# A nanobody at the surface of CbpM

The target was CbpM from Escherichia coli O1:K1 / APEC, a small protein that modulates the co-chaperone CbpA. The site considered here combined helical surfaces with an adjoining loop and mixed acidic side chains with hydrophobic ones.

Target sequence: MANVTVTFTITEFCLHTGISEEELNEIVGLGVVEPSEIQETTWVFDDHAAIVVQRAVRLRHELALDWPGIAVALTLMDDIAHLKQENRLLRQRLSRFVAHP

Starting nanobody (VHH), 125 residues: EVQLVESGGGLVQPGGSLTLSCAASGFTFSNQRMAWYRQAPGKKRELVAGINAIGRTKYMDSVKGRFTISRDNAKNSVYLQMNSLRAEDTAVYYCATLYLVRSEDSDEAEGAILWGQGTLVTVSS

Co-folded model of the target and the binder:
């Protein structure tokens, strides 16, 4: 099948990521993933959303958490990544003004 | 019955502040991502701010630093604090949430959005 888009309907997204429609409803409500397009009764998801959900599914399996727990874990992991990046950049800026030993 | 009821709109001068409220009923609010959208005359409805079930927020670029979305799960309410208002913020503001429905005529799930009635915000001197 020729795939000329990187988007998924609800049914395609669930098949691609391995989650049920009930699970999709829950994780959209938790904010783990958001549709890229919302028109009346149509939700469209992009390939980034699929990557996020596939990661979430792997973590849920490995951590044996429910979906609310996975939502918190993903949020905290993203916060940690941002804080580490910010810390690294600030340390780089500070090192430019400190005499090298 | 599933309902979203907005309030708090009105006329305000540029640079002023306004707080919008949205009361939700008929669903499990604490698990649901909530959002504010707005629609100015002649324009498409656009996402202003969203807040997920655990309190993480997202904002459109033009409102970052000026608007704050928050929620109170005990009151089943979501709020939009709007500061430093500008004329371009004039719009009808809608509270919204996303959900799936399953048609009784088929096994297919459909994505849907629940809208409130809207509350008008006018920023004018």
């Amino acid at each position: 099948m020729a795939n000329v888009t990187v988007t998924f309907t609800i049914t395609e997204f669930c098949l691609h990521t391995g989650i049920s429609e009930e699970e999709l409803n829950e994780i959209v409500g938790l904010g783990v993933v958001e549709p890229s397009e919302i028109q009346e009764t149509t939700w469209v998801f992009d390939d980034h959303a699929a990557i996020v959900v596939q990661r979430a599914v792997r973590l849920r399996h490995e951590l044996a958490l429910d979906w609310p727990g996975i939502a918190v874990a993903l949020t905290l992991m993203d916060d940690i990544a941002h804080l580490k990046q910010e810390n690294r950049l600030l340390r780089q800026r500070l090192s430019r003004f400190v005499a090298h030993p | 019955e599933v309902q979203l009821v907005e309030s708090g709109g009105g006329l305000v001068q540029p640079g002023g502040s306004l707080t919008l409220s949205c009361a939700a009923s008929g669903f499990t609010f604490s698990n649901q991502r909530m959002a504010w959208y707005r629609q100015a005359p002649g324009k498409k409805r656009e996402l202003v701010a969203g807040i997920n079930a655990i309190g993480r927020t997202k904002y459109m670029d033009s409102v970052k630093g000026r608007f704050t979305i928050s929620r109170d799960n005990a009151k089943n309410s979501v709020y939009l604090q709007m500061n430093s208002l500008r004329a371009e913020d004039t719009a009808v503001y809608y509270c919204a949430t996303l959900y799936l429905v399953r048609s009784e005529d088929s096994d297919e799930a459909e994505g849907a959005i629940l809208w409130g009635q809207g509350t008008l915000v006018t920023v004018s001197s």

All structures and binding effects here were computed, and none was measured. Residues were numbered sequentially along each chain, not by an antibody scheme. Each trial edited the nanobody's binding loops, CDR1 to CDR3, starting from the best design so far, called the incumbent.

## CDR1 and CDR3

Trial 1 put Asn31Met/Gln32Asn/Arg33His in the binder, giving what was predicted to be a poorer binder than the incumbent, the starting design. The edits made one CDR1 side chain hydrophobic, shortened the next and removed a full positive charge. Neither design could be placed reliably on the target, so no contact explained the decline.

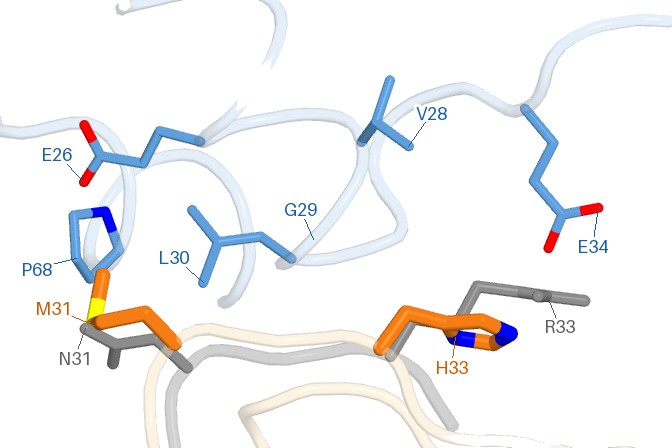
Binder edits Arg33His/Asn31Met are shown near target Val28, Gly29, Leu30 and Glu34, with old side chains gray, new ones orange and target residues blue. These views use one predicted model apiece and draw its polar contacts as dashes; the text goes by what most predictions agree on, which may be fewer bonds.

In trial 2, predicted binding under Gln32Ser/Ala112Asn was preserved. This variant could be placed: its Ser32 grazed target Gly29, and its Asn112 formed a backbone-to-backbone hydrogen bond with target Thr41. Such a bond does not require any particular side chain. With no clear gain, the starting design remained the incumbent.

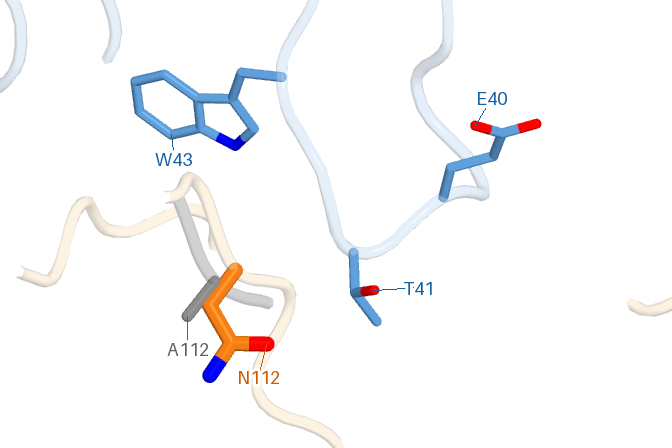
Binder edit Ala112Asn is shown with target Glu40, Thr41 and Trp43.

Following Gln32Leu/Arg102Tyr in trial 3, the binder was expected to hold the target less tightly. A polar amide became a hydrocarbon, and a positive side chain became a neutral aromatic one. Without a trustworthy model of the complex, the loss could not be traced to either edit.

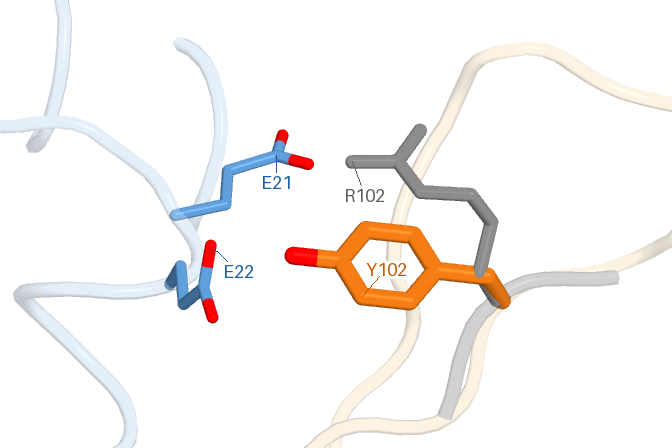
Binder edit Arg102Tyr is shown with target Glu21 and Glu22.

## CDR2 and the loops around it

In trial 4, the Ala53Phe/Arg56Asn/Tyr99Ile variant's computed affinity stayed about level with the incumbent's. CDR2 gained an aromatic ring and lost a positive charge, while CDR3 lost a ring. The binding geometry remained uncertain, and the edits, which were not kept, may have been individually neutral or may have offset one another.

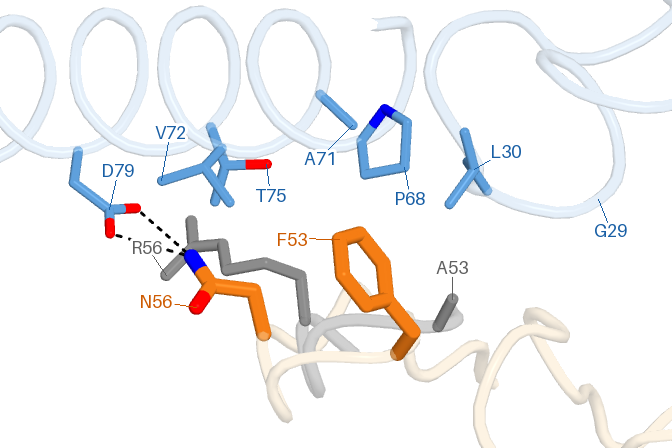
Binder edits Arg56Asn/Ala53Phe are shown with target Gly29, Leu30, Thr75 and Asp79.

Trial 5 changed the binder by Asn31Phe/Gly111Asn/Ala112Tyr, and what followed for modelled binding was impairment. Every edit added bulk, and replacing glycine also restricts the shapes a backbone can adopt. No dependable contacts were available to show whether either effect mattered.

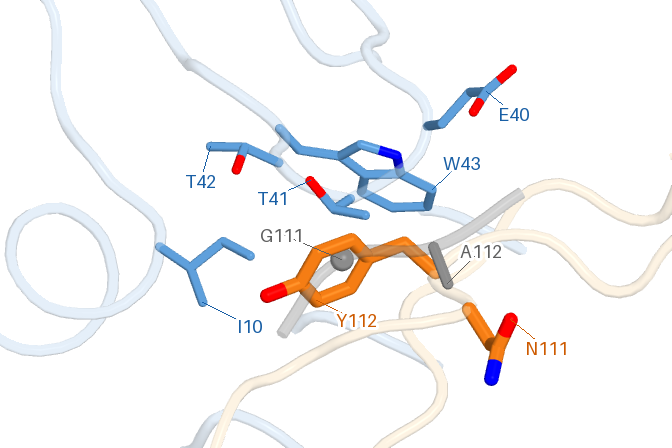
Binder edits Ala112Tyr/Gly111Asn are shown with target Ile10, Thr41, Thr42 and Trp43.

Trial 6, Arg33Met/Gly111Leu, gave a binder predicted to be on par with the incumbent. Both new side chains were hydrophobic, and the complex was still poorly defined. Binder Gly111 could apparently be replaced without a net cost in this combination, but neither edit was carried forward.

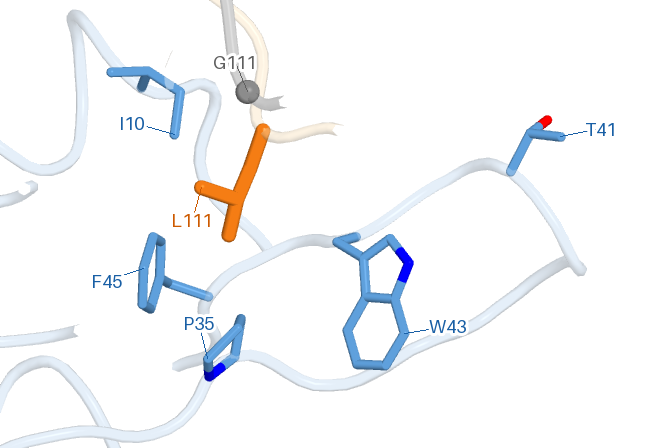
Binder edit Gly111Leu is shown with target Ile10, Pro35, Trp43 and Phe45.

Under Gln32Lys/Glu110Ser in trial 7, computed binding was impaired. Both edits made the binder more positive, which might seem suited to an acidic site. No reliable contacts explained the result, though it suggested that adding positive charge was not sufficient in itself.

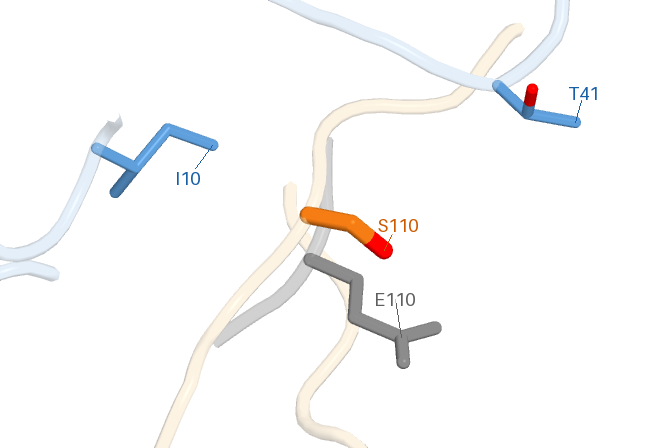
Binder edit Glu110Ser is shown with target Ile10 and Thr41.

After Ala53Leu/Ile54Gln in trial 8, the nanobody was predicted to bind less tightly. The edits enlarged one CDR2 side chain and made its hydrophobic neighbour polar. Crowding or lost hydrophobic packing could have been responsible, but the placement was too uncertain to tell.

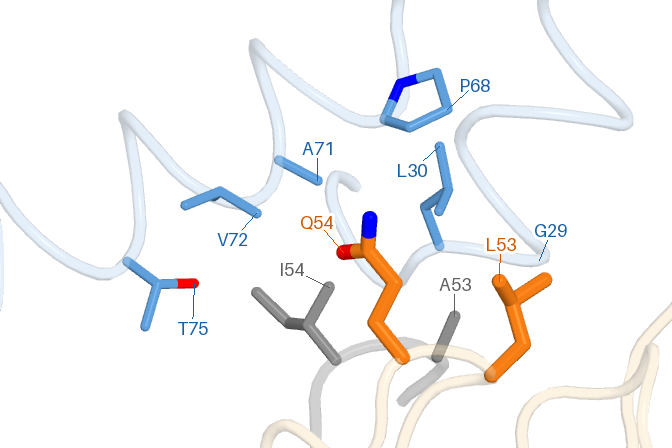
Binder edits Ile54Gln/Ala53Leu are shown with target Gly29, Leu30, Ala71 and Val72.

In trial 9, the Asn31Gln/Arg56Lys/Ala109Asn variant's modelled affinity sank below that of the incumbent, still the starting design. The first two edits were conservative, keeping an amide and a positive charge, although they altered reach and hydrogen-bonding geometry. The third added a polar group to CDR3. Again there was no settled complex from which to read a cause.

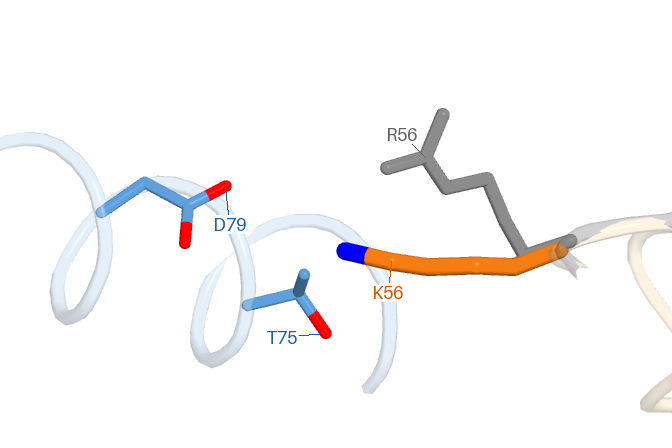
Binder edit Arg56Lys is shown with target Thr75 and Asp79, the old binder laid onto the new pose.

Trial 10 changed the binder by Arg33Gln/Asn52Thr/Ala112Thr, and the predicted result was enhanced binding. Unlike the starting design, this variant took up a defined position. Its Gln33 lay against target Gly29, their backbones joined by a hydrogen bond. Binder Thr52 rested on target Leu30, and binder Thr112 made a backbone hydrogen bond to target Trp43.

Glycine leaves the target's backbone exposed, so a side chain smaller than arginine may have eased a close approach, while threonine's methyl group plausibly suited leucine. No edit was tested alone, and all three passed into the new incumbent.

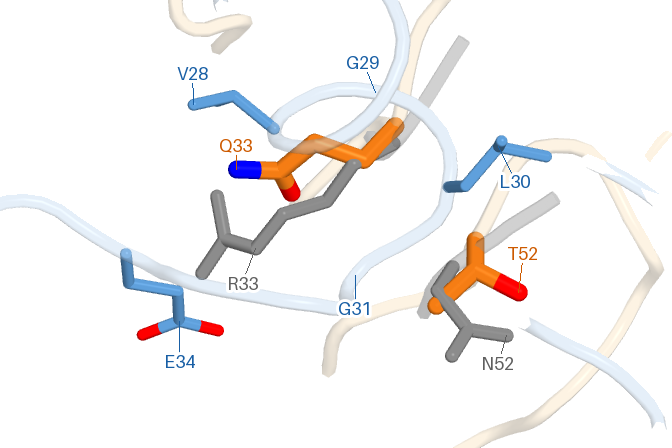
Binder edits Arg33Gln/Asn52Thr are shown with target Val28, Gly29, Leu30, Gly31 and Glu34.

## The base of CDR3 and the target's loop

Trial 11 introduced Asn31Ile/Ile113Arg, giving a binder computed to be about as good as the incumbent. Binder position 31 only brushed target Gly29, before and after. Where binder Ile113 had leaned on target Ile38, Arg113 lay against target Glu37, formed a salt bridge with it and hydrogen-bonded to the backbone of target Pro35 and Ser36. Binder Tyr37 also gained a hydrogen bond to target Glu37.

Meanwhile, binder Ala53 and Leu98 lost their packing against target Leu30 and Ile38, respectively, and binder Gly111 lost a backbone hydrogen bond with target Thr42. Gains and losses may have cancelled, and the incumbent stayed.

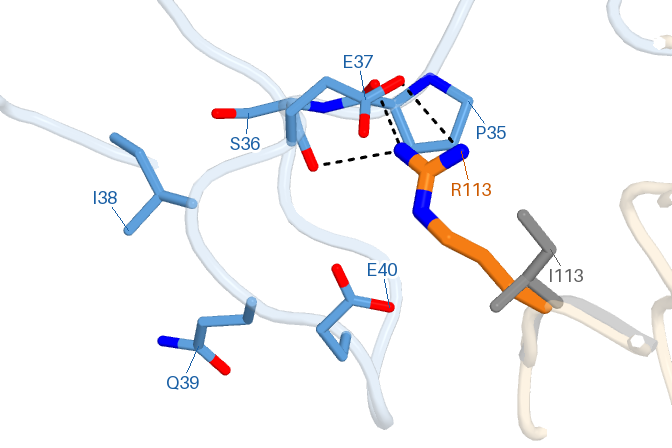
Binder edit Ile113Arg is shown with the target loop from Pro35 to Glu40.

In trial 12, predicted binding under Ser103Asp/Ile113Arg was improved, and the variant became the incumbent. Binder position 103 made no lasting target contact as either serine or aspartate. This time Arg113 simply rested against target Ile38, as isoleucine had, a role that arginine's hydrocarbon stem can fill. These contacts did not explain the gain, and the arginine's differing placements warned against relying on any one of them.

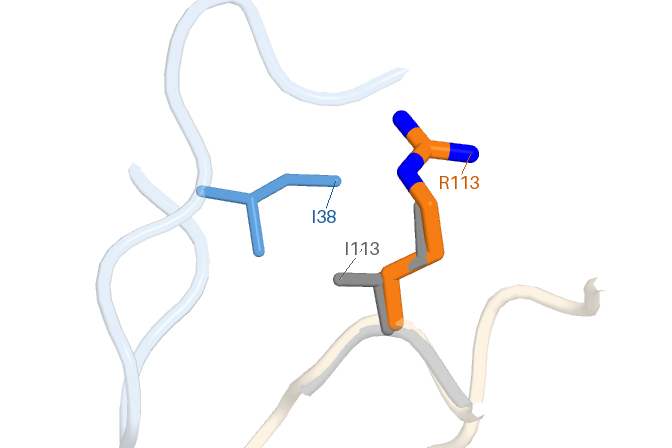
Binder edit Ile113Arg is shown with target Ile38.

Following Asn31Gln/Arg113Tyr in trial 13, the binder was expected to bind less tightly than the incumbent. Its position 31 still skimmed target Gly29, and Tyr113 kept the packing against target Ile38. Binder Ala109 and Glu110 gained contacts with target Ile10 and Thr41, respectively, but the backbone hydrogen bond from binder Thr112 to target Trp43 disappeared. CDR3 may have shifted into an arrangement whose new packing did not repay that loss.

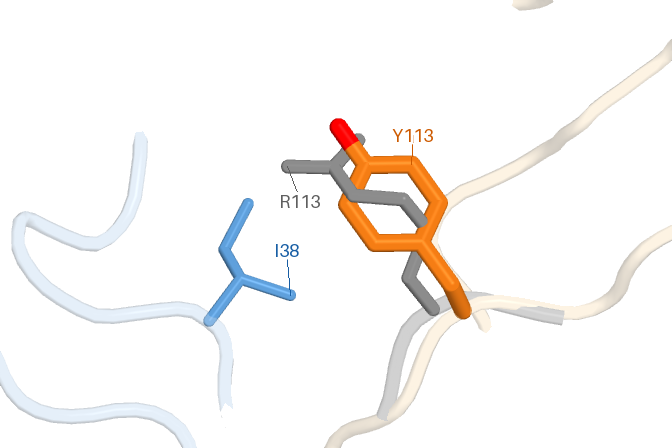
Binder edit Arg113Tyr is shown with target Ile38.

## The edge of CDR1 and the middle of CDR3

In trial 14, the Asn31Ile/Gln32Asn/Asp107Gly variant's predicted affinity stayed level with the incumbent's. Binder Ile31 grazed target Asn25 as well as Gly29, while the shorter Asn32 lost glutamine's faint contacts with both. Binder Gly107 just reached target Glu21, where aspartate had made no stable contact.

Elsewhere, binder Tyr37 hydrogen-bonded to target Glu37, binder Arg102 settled against target Glu21, and binder Arg113 gained a backbone-to-backbone hydrogen bond with target Thr41. These additions brought no clear benefit, and the edits were dropped.

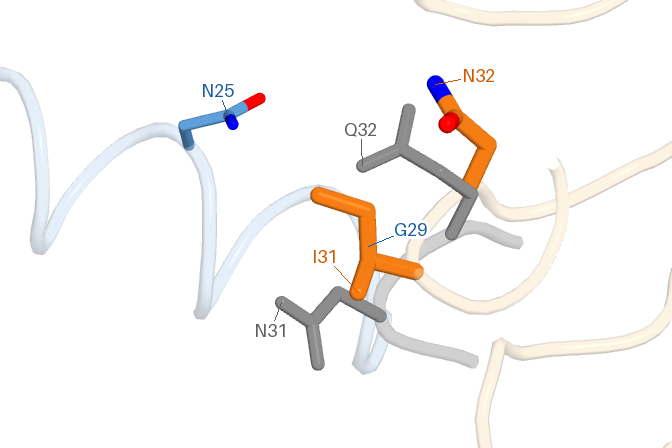
Binder edits Asn31Ile/Gln32Asn are shown with target Asn25 and Gly29.

Trial 15 changed the binder by Asn31Ile/Gln32Asn alone, with no net effect on computed binding. Its Ile31 again brushed target Asn25 and Gly29, and Asn32 lightly met the latter. Binder Leu98 gained packing against target Glu34, while binder Arg113 lay along target Glu37 and hydrogen-bonded to the backbone of target Gln39. Comparison with trial 14 suggested that Asp107Gly had mattered little, and the incumbent was retained.

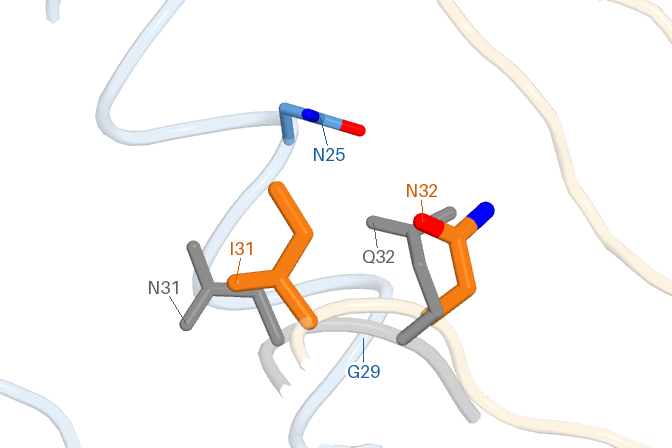
Binder edits Asn31Ile/Gln32Asn are shown beside target Asn25 and Gly29.

Under Val101Gly/Glu104Pro/Asp105Val/Ser106Thr in trial 16, modelled binding was improved, and all four edits entered the incumbent. None of these positions touched the target consistently before or after, and binder Gln33 even lost a hydrogen bond to the backbone of target Val28. The contacts therefore left the gain unexplained. Removing two negative charges may have eased repulsion from the acidic target, or glycine and proline may have favored a more suitable loop shape.

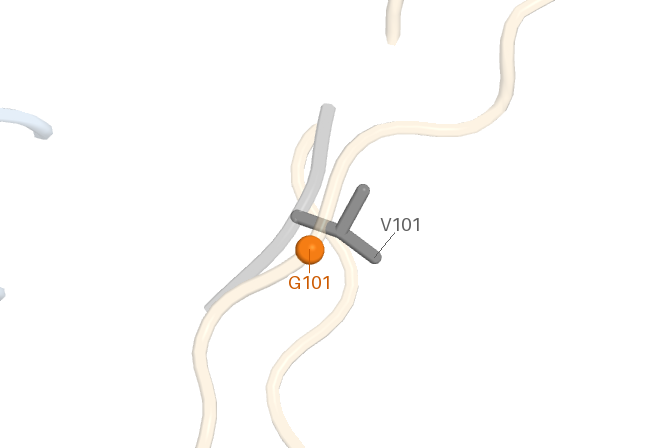
Binder edit Val101Gly is shown with no target residue close enough to be drawn.

After Ala53Glu/Tyr99Met/Ala109His in trial 17, the nanobody was predicted to bind far less tightly, and the edits were discarded. In the incumbent, Ala53 shared a backbone hydrogen bond with target Gly29, Tyr99 grazed target Trp43, and Ala109 sat against target Glu21. The variant could no longer be placed reliably. Charge at binder position 53 or bulk at 109 might have disrupted a close fit, but losing the tyrosine could also have contributed.

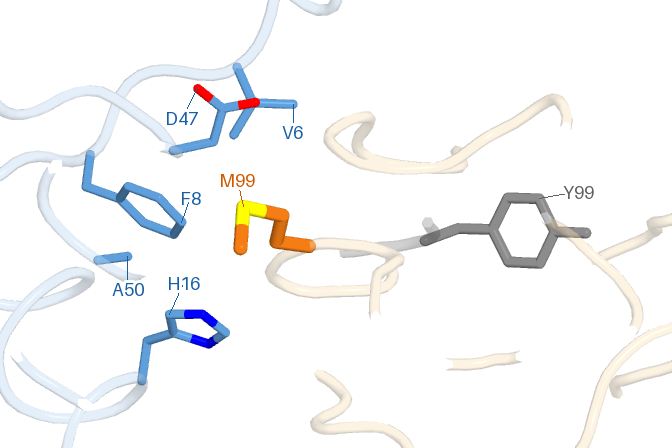
Binder edit Tyr99Met is shown with target Val6, Phe8, His16, Asp47 and Ala50, the old binder laid onto the new pose.

## The whole interface

The best design came from trial 16 and carried Arg33Gln/Asn52Thr/Val101Gly/Ser103Asp/Glu104Pro/Asp105Val/Ser106Thr/Ala112Thr/Ile113Arg. It was predicted to bind far better than the start, although its interface was modelled with only moderate confidence.

Final sequence: EVQLVESGGGLVQPGGSLTLSCAASGFTFSNQQMAWYRQAPGKKRELVAGITAIGRTKYMDSVKGRFTISRDNAKNSVYLQMNSLRAEDTAVYYCATLYLGRDPVTDEAEGTRLWGQGTLVTVSS

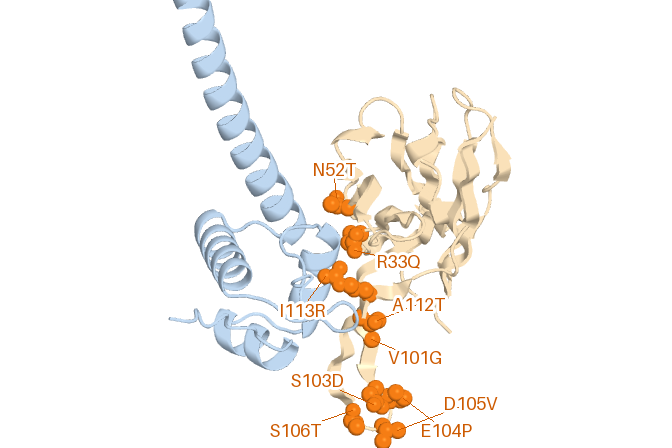
The whole final complex is shown with the target pale blue, the binder pale orange and side chains that differ from the start as orange spheres.

The predictions favored a close fit around target Gly29 and Leu30. Binder Gln33 and the backbone of the small Ala53 met the glycine, while Thr52 and the hydrophobic Ile54 packed against the leucine. Nonpolar binder Leu98 covered target Val28, Pro35 and Trp43, and binder Leu100 met target Asn25 and Trp43. The backbones of binder Gly111 and Thr112 hydrogen-bonded to that same tryptophan.

Around this core, the favored design set positive side chains beside target acids. Binder Arg56, Lys58 and Arg102 formed salt bridges with target Asp79, Glu34 and Glu21, respectively. Binder Arg113 lay against target Glu37 and Glu40 and bonded to the backbone of target Pro35 and Ser36, though its partners varied between models.

Because the edits came in groups, preferences at single positions remained inferences. On that footing, the predictions favored a less acidic stretch at binder positions 104 to 106 and offered no reward for varying 31 and 32. They argued against larger or charged residues at 53 and 109, a polar residue at 54, and tyrosine in place of arginine at 102 or 113.